# Designing a nanobody against a Paenibacillus AbiEii toxin

The target is the nucleotidyltransferase AbiEii, the toxin of a type IV toxin-antitoxin system from Paenibacillus.

Target sequence, possibly a single domain: MNKQTAIENALAAIVRALEGVGADWVLGGSAGLMLRGLPLSAKPNDIDLYADDADYDLLYERLKPYAADTKQLSECGKYRSVLSHYVIEGIPVELVGGFVVRAEGCRYVTEVRELLKPFSEQLAVMKGQEELYVPVVPLAHELWFNWMRQREDRLQIVVDRYMQEESRHEAARLLLEQRNVFTIEARKQMSRRLSRKQAGAAK

Starting nanobody, numbered sequentially along the chain: QLQLVESGGGLVQAGGSMRLSCAASRNIDGSGMGWHRQAPGKQRELVAKIWVDVTNYADSVKGRFTISRDNTKNTVYLQMNSLKVEDTAVYYCAARWALDIVDYWGQGTQVTVSS

Co-folded model of the target and the binder:
Amino acid sequence: MNKQTAIENALAAIVRALEGVGADWVLGGSAGLMLRGLPLSAKPNDIDLYADDADYDLLYERLKPYAADTKQLSECGKYRSVLSHYVIEGIPVELVGGFVVRAEGCRYVTEVRELLKPFSEQLAVMKGQEELYVPVVPLAHELWFNWMRQREDRLQIVVDRYMQEESRHEAARLLLEQRNVFTIEARKQMSRRLSRKQAGAAK
Amino acid sequence: QLQLVESGGGLVQAGGSMRLSCAASRNIDGSGMGWHRQAPGKQRELVAKIWVDVTNYADSVKGRFTISRDNTKNTVYLQMNSLKVEDTAVYYCAARWALDIVDYWGQGTQVTVSS
């Protein structure tokens, strides 16, 4: 079984386990980029789910049969989240709650219910003949998250896809920028990456 | 400031074994930990990671390498067996966070596998 099929089987199990839970979550990380068909240098070997703190316990209890640990708050100077880990269909899964990133004078708070879920893309996974849908974080999240954590390899792949589909993603990006703290310099740098001004030579 | 100090590297013949250690300057109970490596002219790559007791390995080392941790000693280990020449690299210990974010790196230890 190839890695993409294994990830999709695990995502299908997650969708089923969380059916009707009444809590919002979205898929991020490399598995989300893989479902978008982005050219990753390495295939995903784990799954990352985001949720707000307010929704965390409902999701945690639904996923508890797969748990490899118990939830705990994890904080450092740059990052804050509630974390718990699972093994689902042989795939490591991380549930990330209330994620906050601080870097370069910027502060990004992941708001799943208010922003990431409403702007998510519903992407299909297959389990046998059944088609299930996974809410994947908007590209706007991947732009700023990978910029703040200095993952230039990821950022470039995301920028390239964003620019191919710019009109679909701009509303989410503007709202994300409005609801968070990005310095003037950070927004200038992002603007240069996302415009014909920076990459315009490649018409 | 968390400091990570690797030890145990050196020269080893292909087919041999080596154990790397990473001593942390303070408690690491709330952190994920990992080992990365960088061969000359190549990008740094994940070798193994551990969160509590959930482990993950790069395909190229699966079955040959084992990551473990001893929180009473604030130490992380990488047991490397059946070493190959392509395992030659500088090996770095890392404190890891959500979404595989690395906050802190060690200074690295050289592993050289001779044929």

Nothing here was measured: every structure and every effect on binding is a computed prediction.

The first mutant is D53→G + R96→Y, in the nanobody's CDR2 and CDR3 loops respectively. Neither original residue keeps up a contact with the target. The pair ranks better than the start and becomes the working design. The new residues make no lasting contact either, but binder V52 now meets target A68 and H85, and binder N56 rests against target N45. The benefit may be indirect, through loop shape or the removal of two charges.

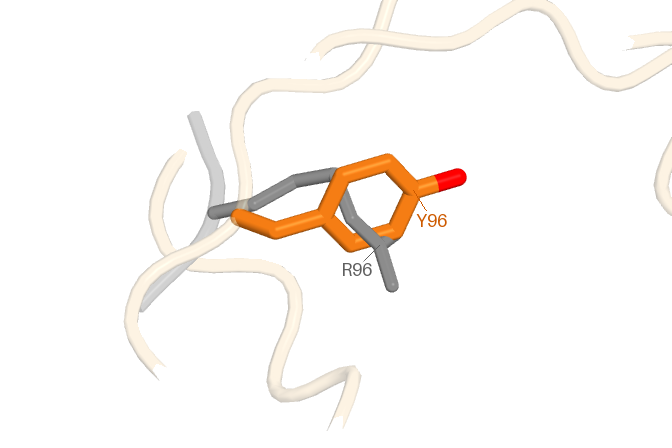
R96→Y, with the old side chain gray and the new one orange; target residues, blue in close-ups, are too distant to appear here. Only one of the repeated predictions is pictured each time, with dashes for its possible hydrogen bonds; the text counts only contacts that most of the models share.

Next comes V54→I + A98→Y. In CDR2, V54 lies against target V87 and P92, while A98 in CDR3 only grazes target L83, E94 and V96. Predicted binding is far weaker than for the working design. The isoleucine keeps valine's partners, and the tyrosine reaches target Y79, L83, V96 and F99 and hydrogen-bonds to S81. But the nanobody shifts, and its W97 loses target S74, R80 and F99. The added ring may win its contacts at its neighbor's expense.

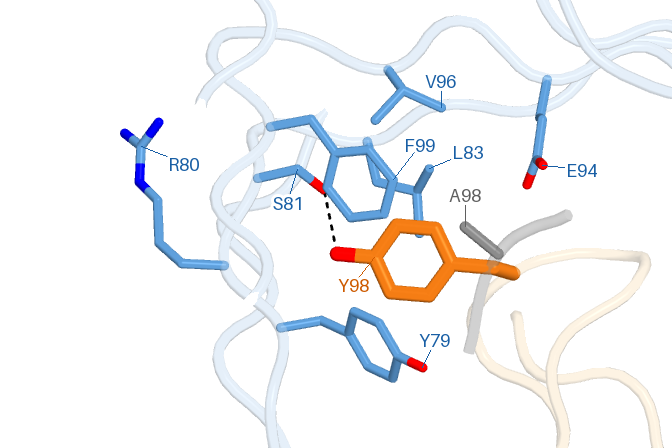
A98→Y among target Y79, S81, L83, V96 and F99.

W97→I + A98→K changes adjacent CDR3 residues. Beside the lightly engaged alanine, W97 spreads across target S74, E75, C76, Y79, R80 and F99 and hydrogen-bonds to S81. The mutant ranks far worse, and the model cannot place it reliably on the target. Plausibly, isoleucine covers too little of this largely strand-built surface, while lysine brings a charge close to hydrophobic side chains.

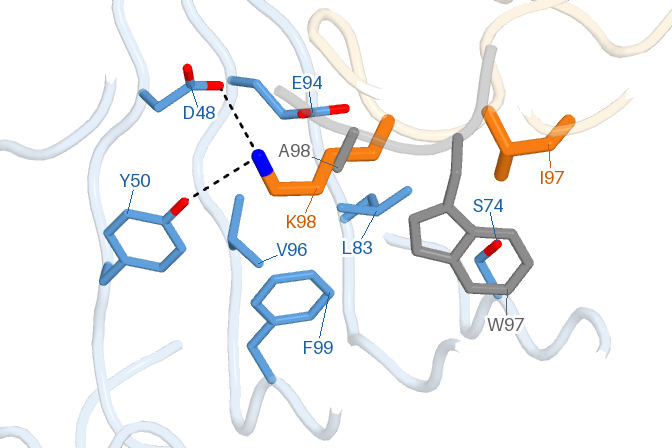
W97→I + A98→K with target S74, L83, E94, V96 and F99.

In V52→I + L99→K, the CDR2 valine starts out touching target A68 and H85. L99, in CDR3, nestles among target D48, Y50, F99 and F145, its backbone hydrogen-bonded to E94 and R149. The predicted effect is strongly negative, and no dependable binding arrangement emerges. Putting a charge among three aromatic rings seems the likelier cause, though the conservative swap at 52 cannot be cleared.

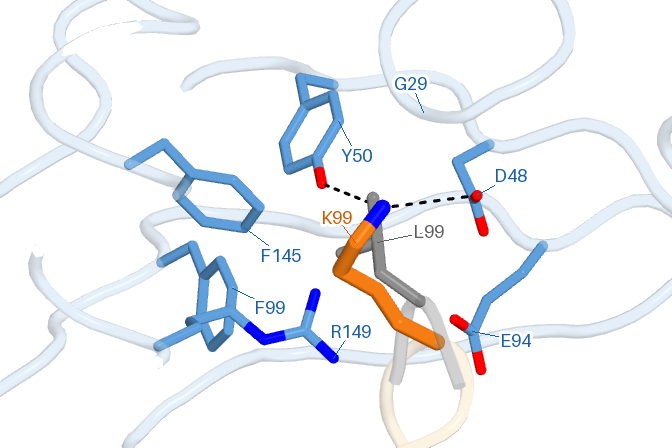
L99→K beside target D48, Y50, F99 and F145.

W97→S + A98→S puts serines in place of the broadly engaged tryptophan and the alanine that skims target L83, E94 and V96. It underperforms badly in silico. Binder S98 touches target L83, but S97 finds no stable partner, and binder L99 loses its backbone hydrogen bond to target R149. This suggests that the original pair both covers the surface and helps position the rest of the loop.

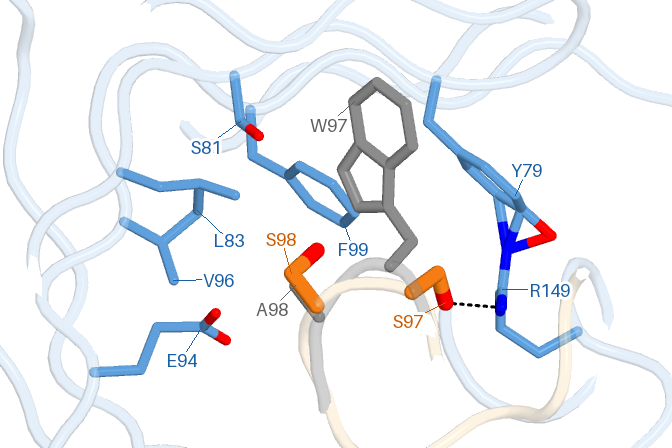
W97→S + A98→S near target Y79, S81, L83 and R149.

With W97→R + L99→K, positive charges replace the ring lying on target Y79 and R80 and the leucine lying between target Y50 and F145. This is predicted to weaken binding severely. There is no trustworthy complex to inspect, but both swaps exchange hydrophobic surface for groups that are costly to bury, near the target's own positive R80 and R149.

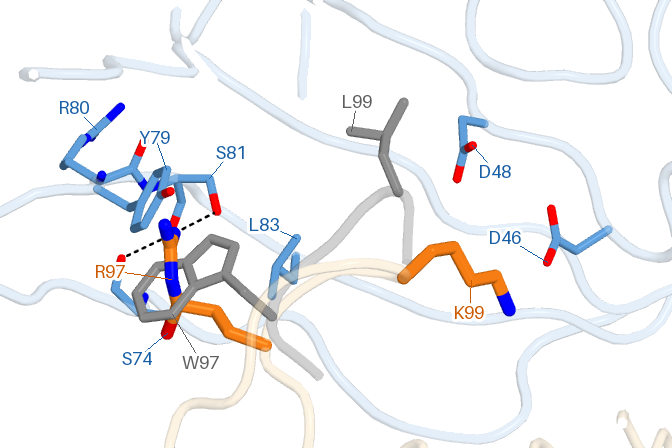
W97→R + L99→K with target D46, D48, Y79 and R80.

W51→Q + W97→I replaces a tryptophan in each of two loops. In CDR2, W51 contacts target H85, P92 and E94, with a hydrogen bond to the histidine, while W97 covers the patch around target Y79. The result ranks much worse, with its position on the target left uncertain. Losing two broad rings probably removes too much contact area.

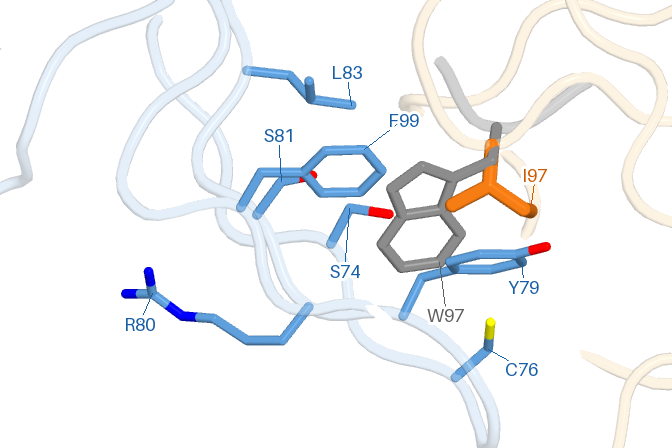
W97→I against target S74, C76, Y79 and R80.

The next mutant, A98→I + I101→Y, enlarges two CDR3 side chains. A98 brushes target L83, E94 and V96, and I101 sits against the target's aromatic Y79, F99 and F145. Predicted binding is weaker. The new isoleucine meets target E94, V96, F99, F145 and R149, while the tyrosine lies along target R149 and R151 and hydrogen-bonds to the backbone of R149 and Q150. The nanobody moves, however: its L99 leaves target D48 and Y50, and its W51 leaves target E94. Again, extra bulk seems to displace existing contacts.

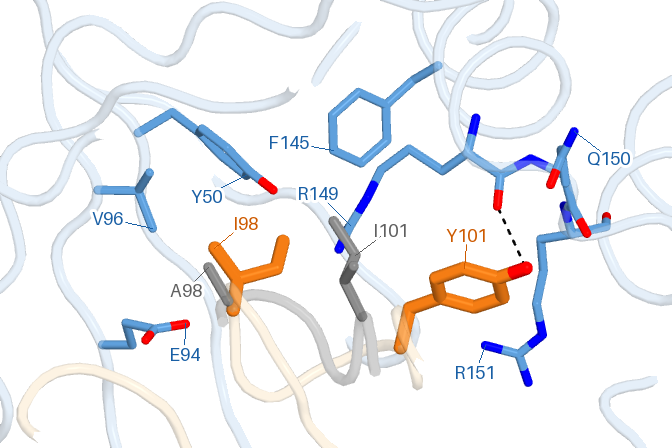
A98→I + I101→Y among target V96, F145, R149, Q150 and R151.

G30→S + D100→G pairs CDR1 with CDR3. G30 makes only glancing contact with target D69 and H85, and D100 sits near another negative charge, target D46. The predicted effect is positive, so both swaps join the working design. Neither new residue holds a target contact, but binder W97 gains a hydrogen bond to target S74 and contact with L83, and binder D103 reaches target C76. Relief of charge repulsion is a natural explanation, although the serine may contribute.

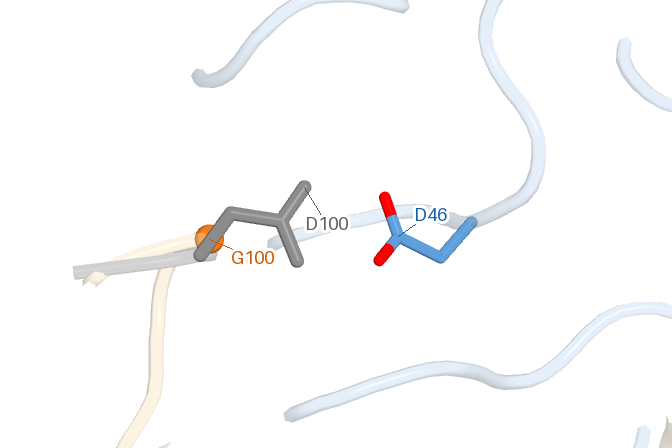
D100→G next to target D46.

In the updated design, W51 touches target D46, H85, P92 and E94, and I101 touches target Y79 and F145. Swapping them as W51→R + I101→F gives a mutant that ranks far worse. The arginine forms a salt bridge with target E94 and a hydrogen bond to H85, and the phenylalanine adds target F99, V101, M148 and R149. Binder W97 trades some partners for others. These contacts do not explain so large a drop.

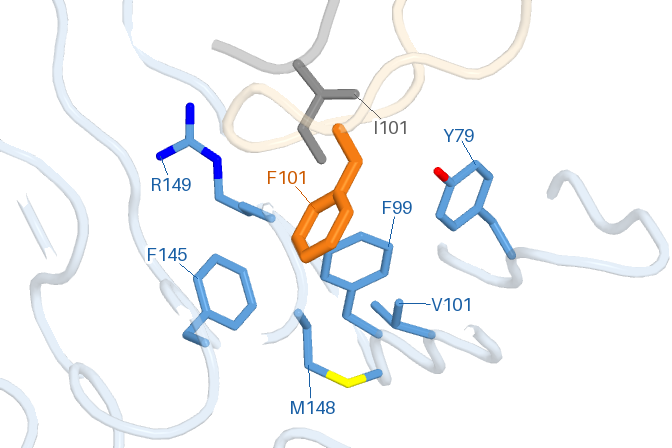
I101→F surrounded by target Y79, F99, V101, F145, M148 and R149.

I101→T + D103→S brings small polar groups to CDR3, where I101 leans on target Y79 and F145 and D103 on target C76. The swaps are predicted to weaken binding sharply. Both new residues touch only target Y79, and binder V52 loses target V87 and P92. Threonine may be too small and polar to span the two aromatic rings, though the serine could share the blame.

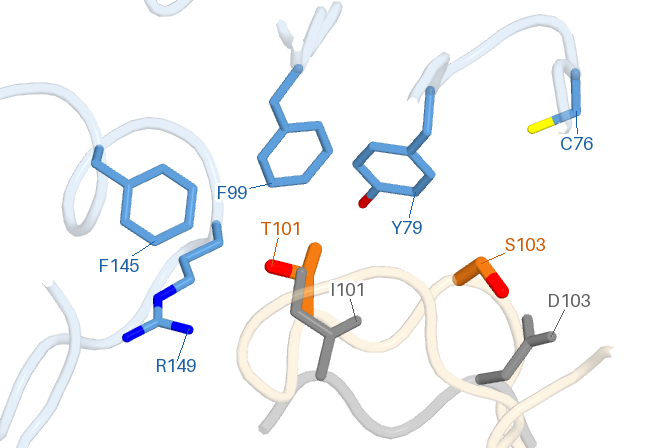
I101→T + D103→S with target C76, Y79 and F145.

W97→G + A98→S alters the residue covering target S74, C76, Y79, R80, S81, L83 and F99, along with the alanine now resting on target L83. The mutant underperforms by a wide margin in silico. The serine hydrogen-bonds to target S81 and meets V96, but the glycine scarcely reaches the surface. The nanobody repositions, and the salt bridge from its K49 to target D46 breaks. A new hydrogen bond apparently cannot replace the ring.

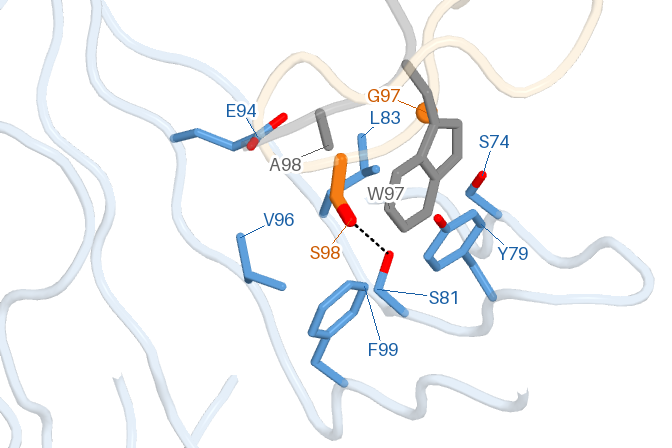
W97→G + A98→S near target S74, S81, L83 and V96.

In Y57→W + L99→Q, the CDR2 tyrosine has no regular target partner, whereas L99 now fits against target D48, V96, F99 and F145. Predicted binding is much weaker. Binder W57 gains a backbone hydrogen bond to target K3, but of leucine's interactions the glutamine retains only the backbone bond to target E94. A polar amide seems poorly suited to this mostly hydrophobic site.

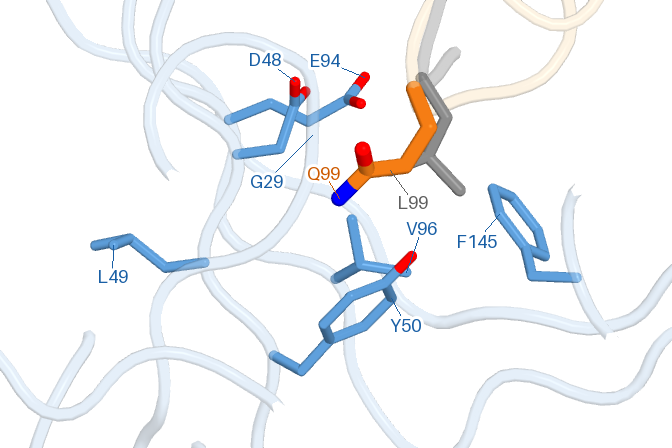
L99→Q among target D48, Y50, E94, V96 and F145.

V52→L + D103→E lengthens two side chains by a carbon each. V52 contacts target A68, H85, V87 and P92, and D103 contacts target C76. The ranking is essentially unchanged, and the swaps are not kept. Leucine holds all of valine's partners except the histidine, and glutamate still reaches the cysteine. Similar chemistry appears to do a similar job at both positions.

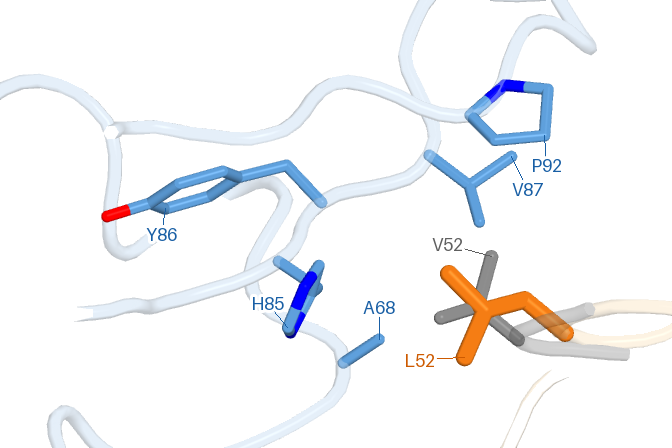
V52→L beside target A68, H85, V87 and P92.

N56→L + W97→I changes the CDR2 asparagine touching target N45 and the tryptophan hydrogen-bonded to target S74. The predicted effect is large and negative. Leucine still meets target N45, but isoleucine keeps only target Y79 and F99 from the ring's wide footprint, and binder V52 loses target V87 and P92. Being hydrophobic is probably not enough at position 97, where breadth also seems to matter.

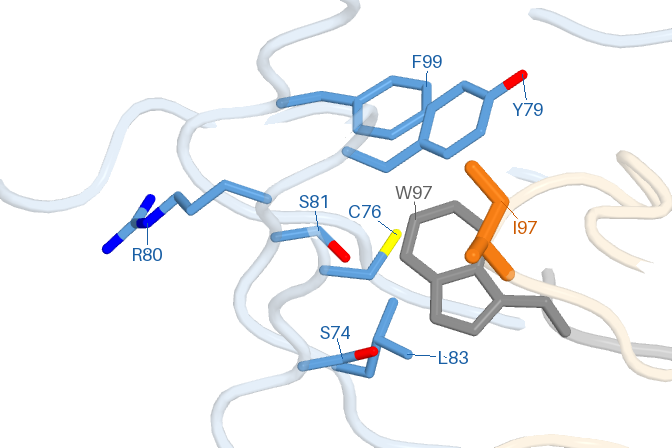
W97→I with target S74, Y79, L83 and F99.

Y57→F + L99→M removes a hydroxyl from a residue without target contacts and replaces the leucine lodged against target D48, V96, F99 and F145. It ranks far worse. Phenylalanine stays off the target, while methionine preserves both backbone hydrogen bonds, adds target G28 and Y50 and loses F99. Leucine's branched shape may fit better than a flexible chain, but the contacts do not account for the size of the loss.

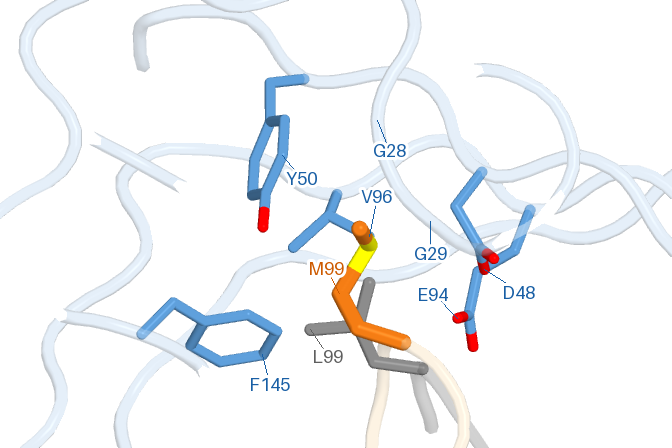
L99→M among target G28, D48, Y50, V96 and F145.

K49→E + L99→Y reverses the charge of a CDR2 lysine salt-bridged to target D46 and introduces a ring where leucine meets target V96 and F145. This is predicted to weaken binding greatly, and the model settles on no convincing complex. The glutamate would probably repel target D46, and tyrosine may be too large for leucine's site.

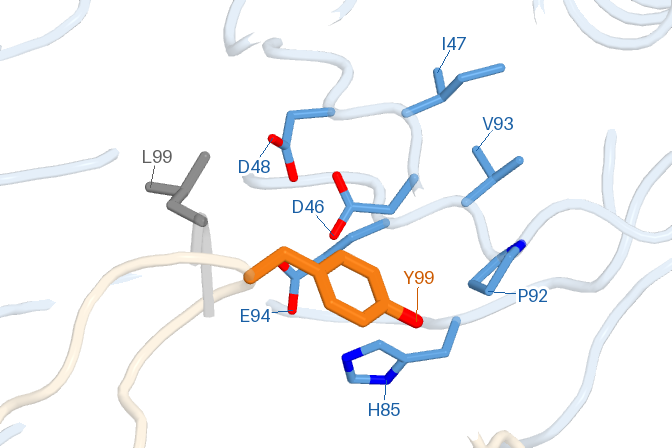
L99→Y with target D46, D48, H85, P92 and E94.

W51→Y + W97→S replaces the ring against target D46, H85, P92 and E94 and the ring over the patch around target Y79. The mutant underperforms in silico. Tyrosine keeps those CDR2 contacts and adds a hydrogen bond to target E94, whereas serine only skims target S74, Y79 and E94. The lost coverage at 97 is the more likely cause.

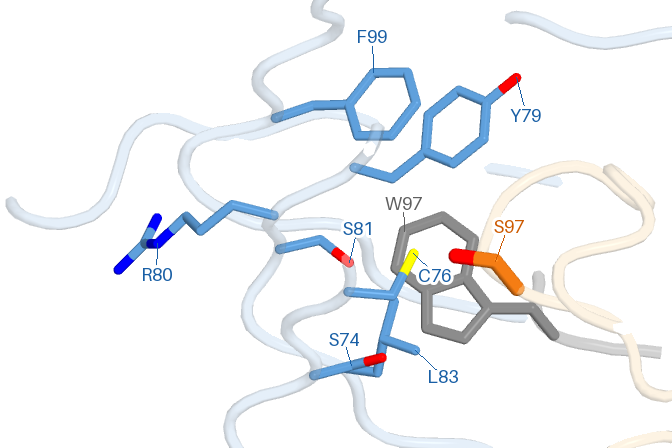
W97→S against target S74, C76, Y79, R80 and F99.

The best design overall carries G30→S + D53→G + R96→Y + D100→G. It ranks far better than the start, and its interface is predicted with confidence.

Final sequence: QLQLVESGGGLVQAGGSMRLSCAASRNIDSSGMGWHRQAPGKQRELVAKIWVGVTNYADSVKGRFTISRDNTKNTVYLQMNSLKVEDTAVYYCAAYWALGIVDYWGQGTQVTVSS

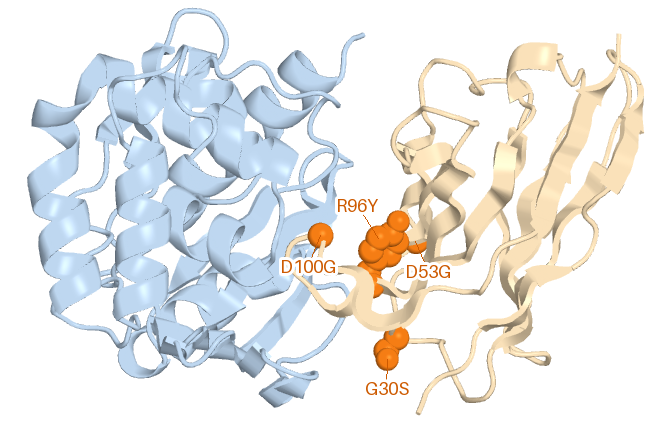
The whole final complex, with the target pale blue, the nanobody pale orange and the side chains that differ from the start as orange spheres.

For this target, the predictions favor a closely fitted, hydrophobic CDR3. Binder position 97 calls for tryptophan's broad ring over the strand surface around target S74, Y79 and L83. Position 99 calls for leucine against target D48, V96, F99 and F145, with its backbone bonded to E94 and R149. A small alanine fits between the two, and isoleucine at 101 bridges target Y79 and F145. Every swap was made as part of a pair, so these individual preferences are inferences, best supported at 97 and 99.

In CDR2, the favored design has an aromatic ring at 51 against target H85 and P92, modest hydrophobic side chains at 52 and 54 by target V87, and a lysine at 49 opposite target D46. Conservative changes appear tolerated at binder positions 52 and 103.

The predictions disfavor shrinking binder residue 97, adding bulk at 98 or 101, putting positive charges at 97 through 99, and placing an acid near target D46. Extra contacts alone do not earn a better rank. The predicted gains come from changing residues that make little direct contact while leaving the main contact residues in place.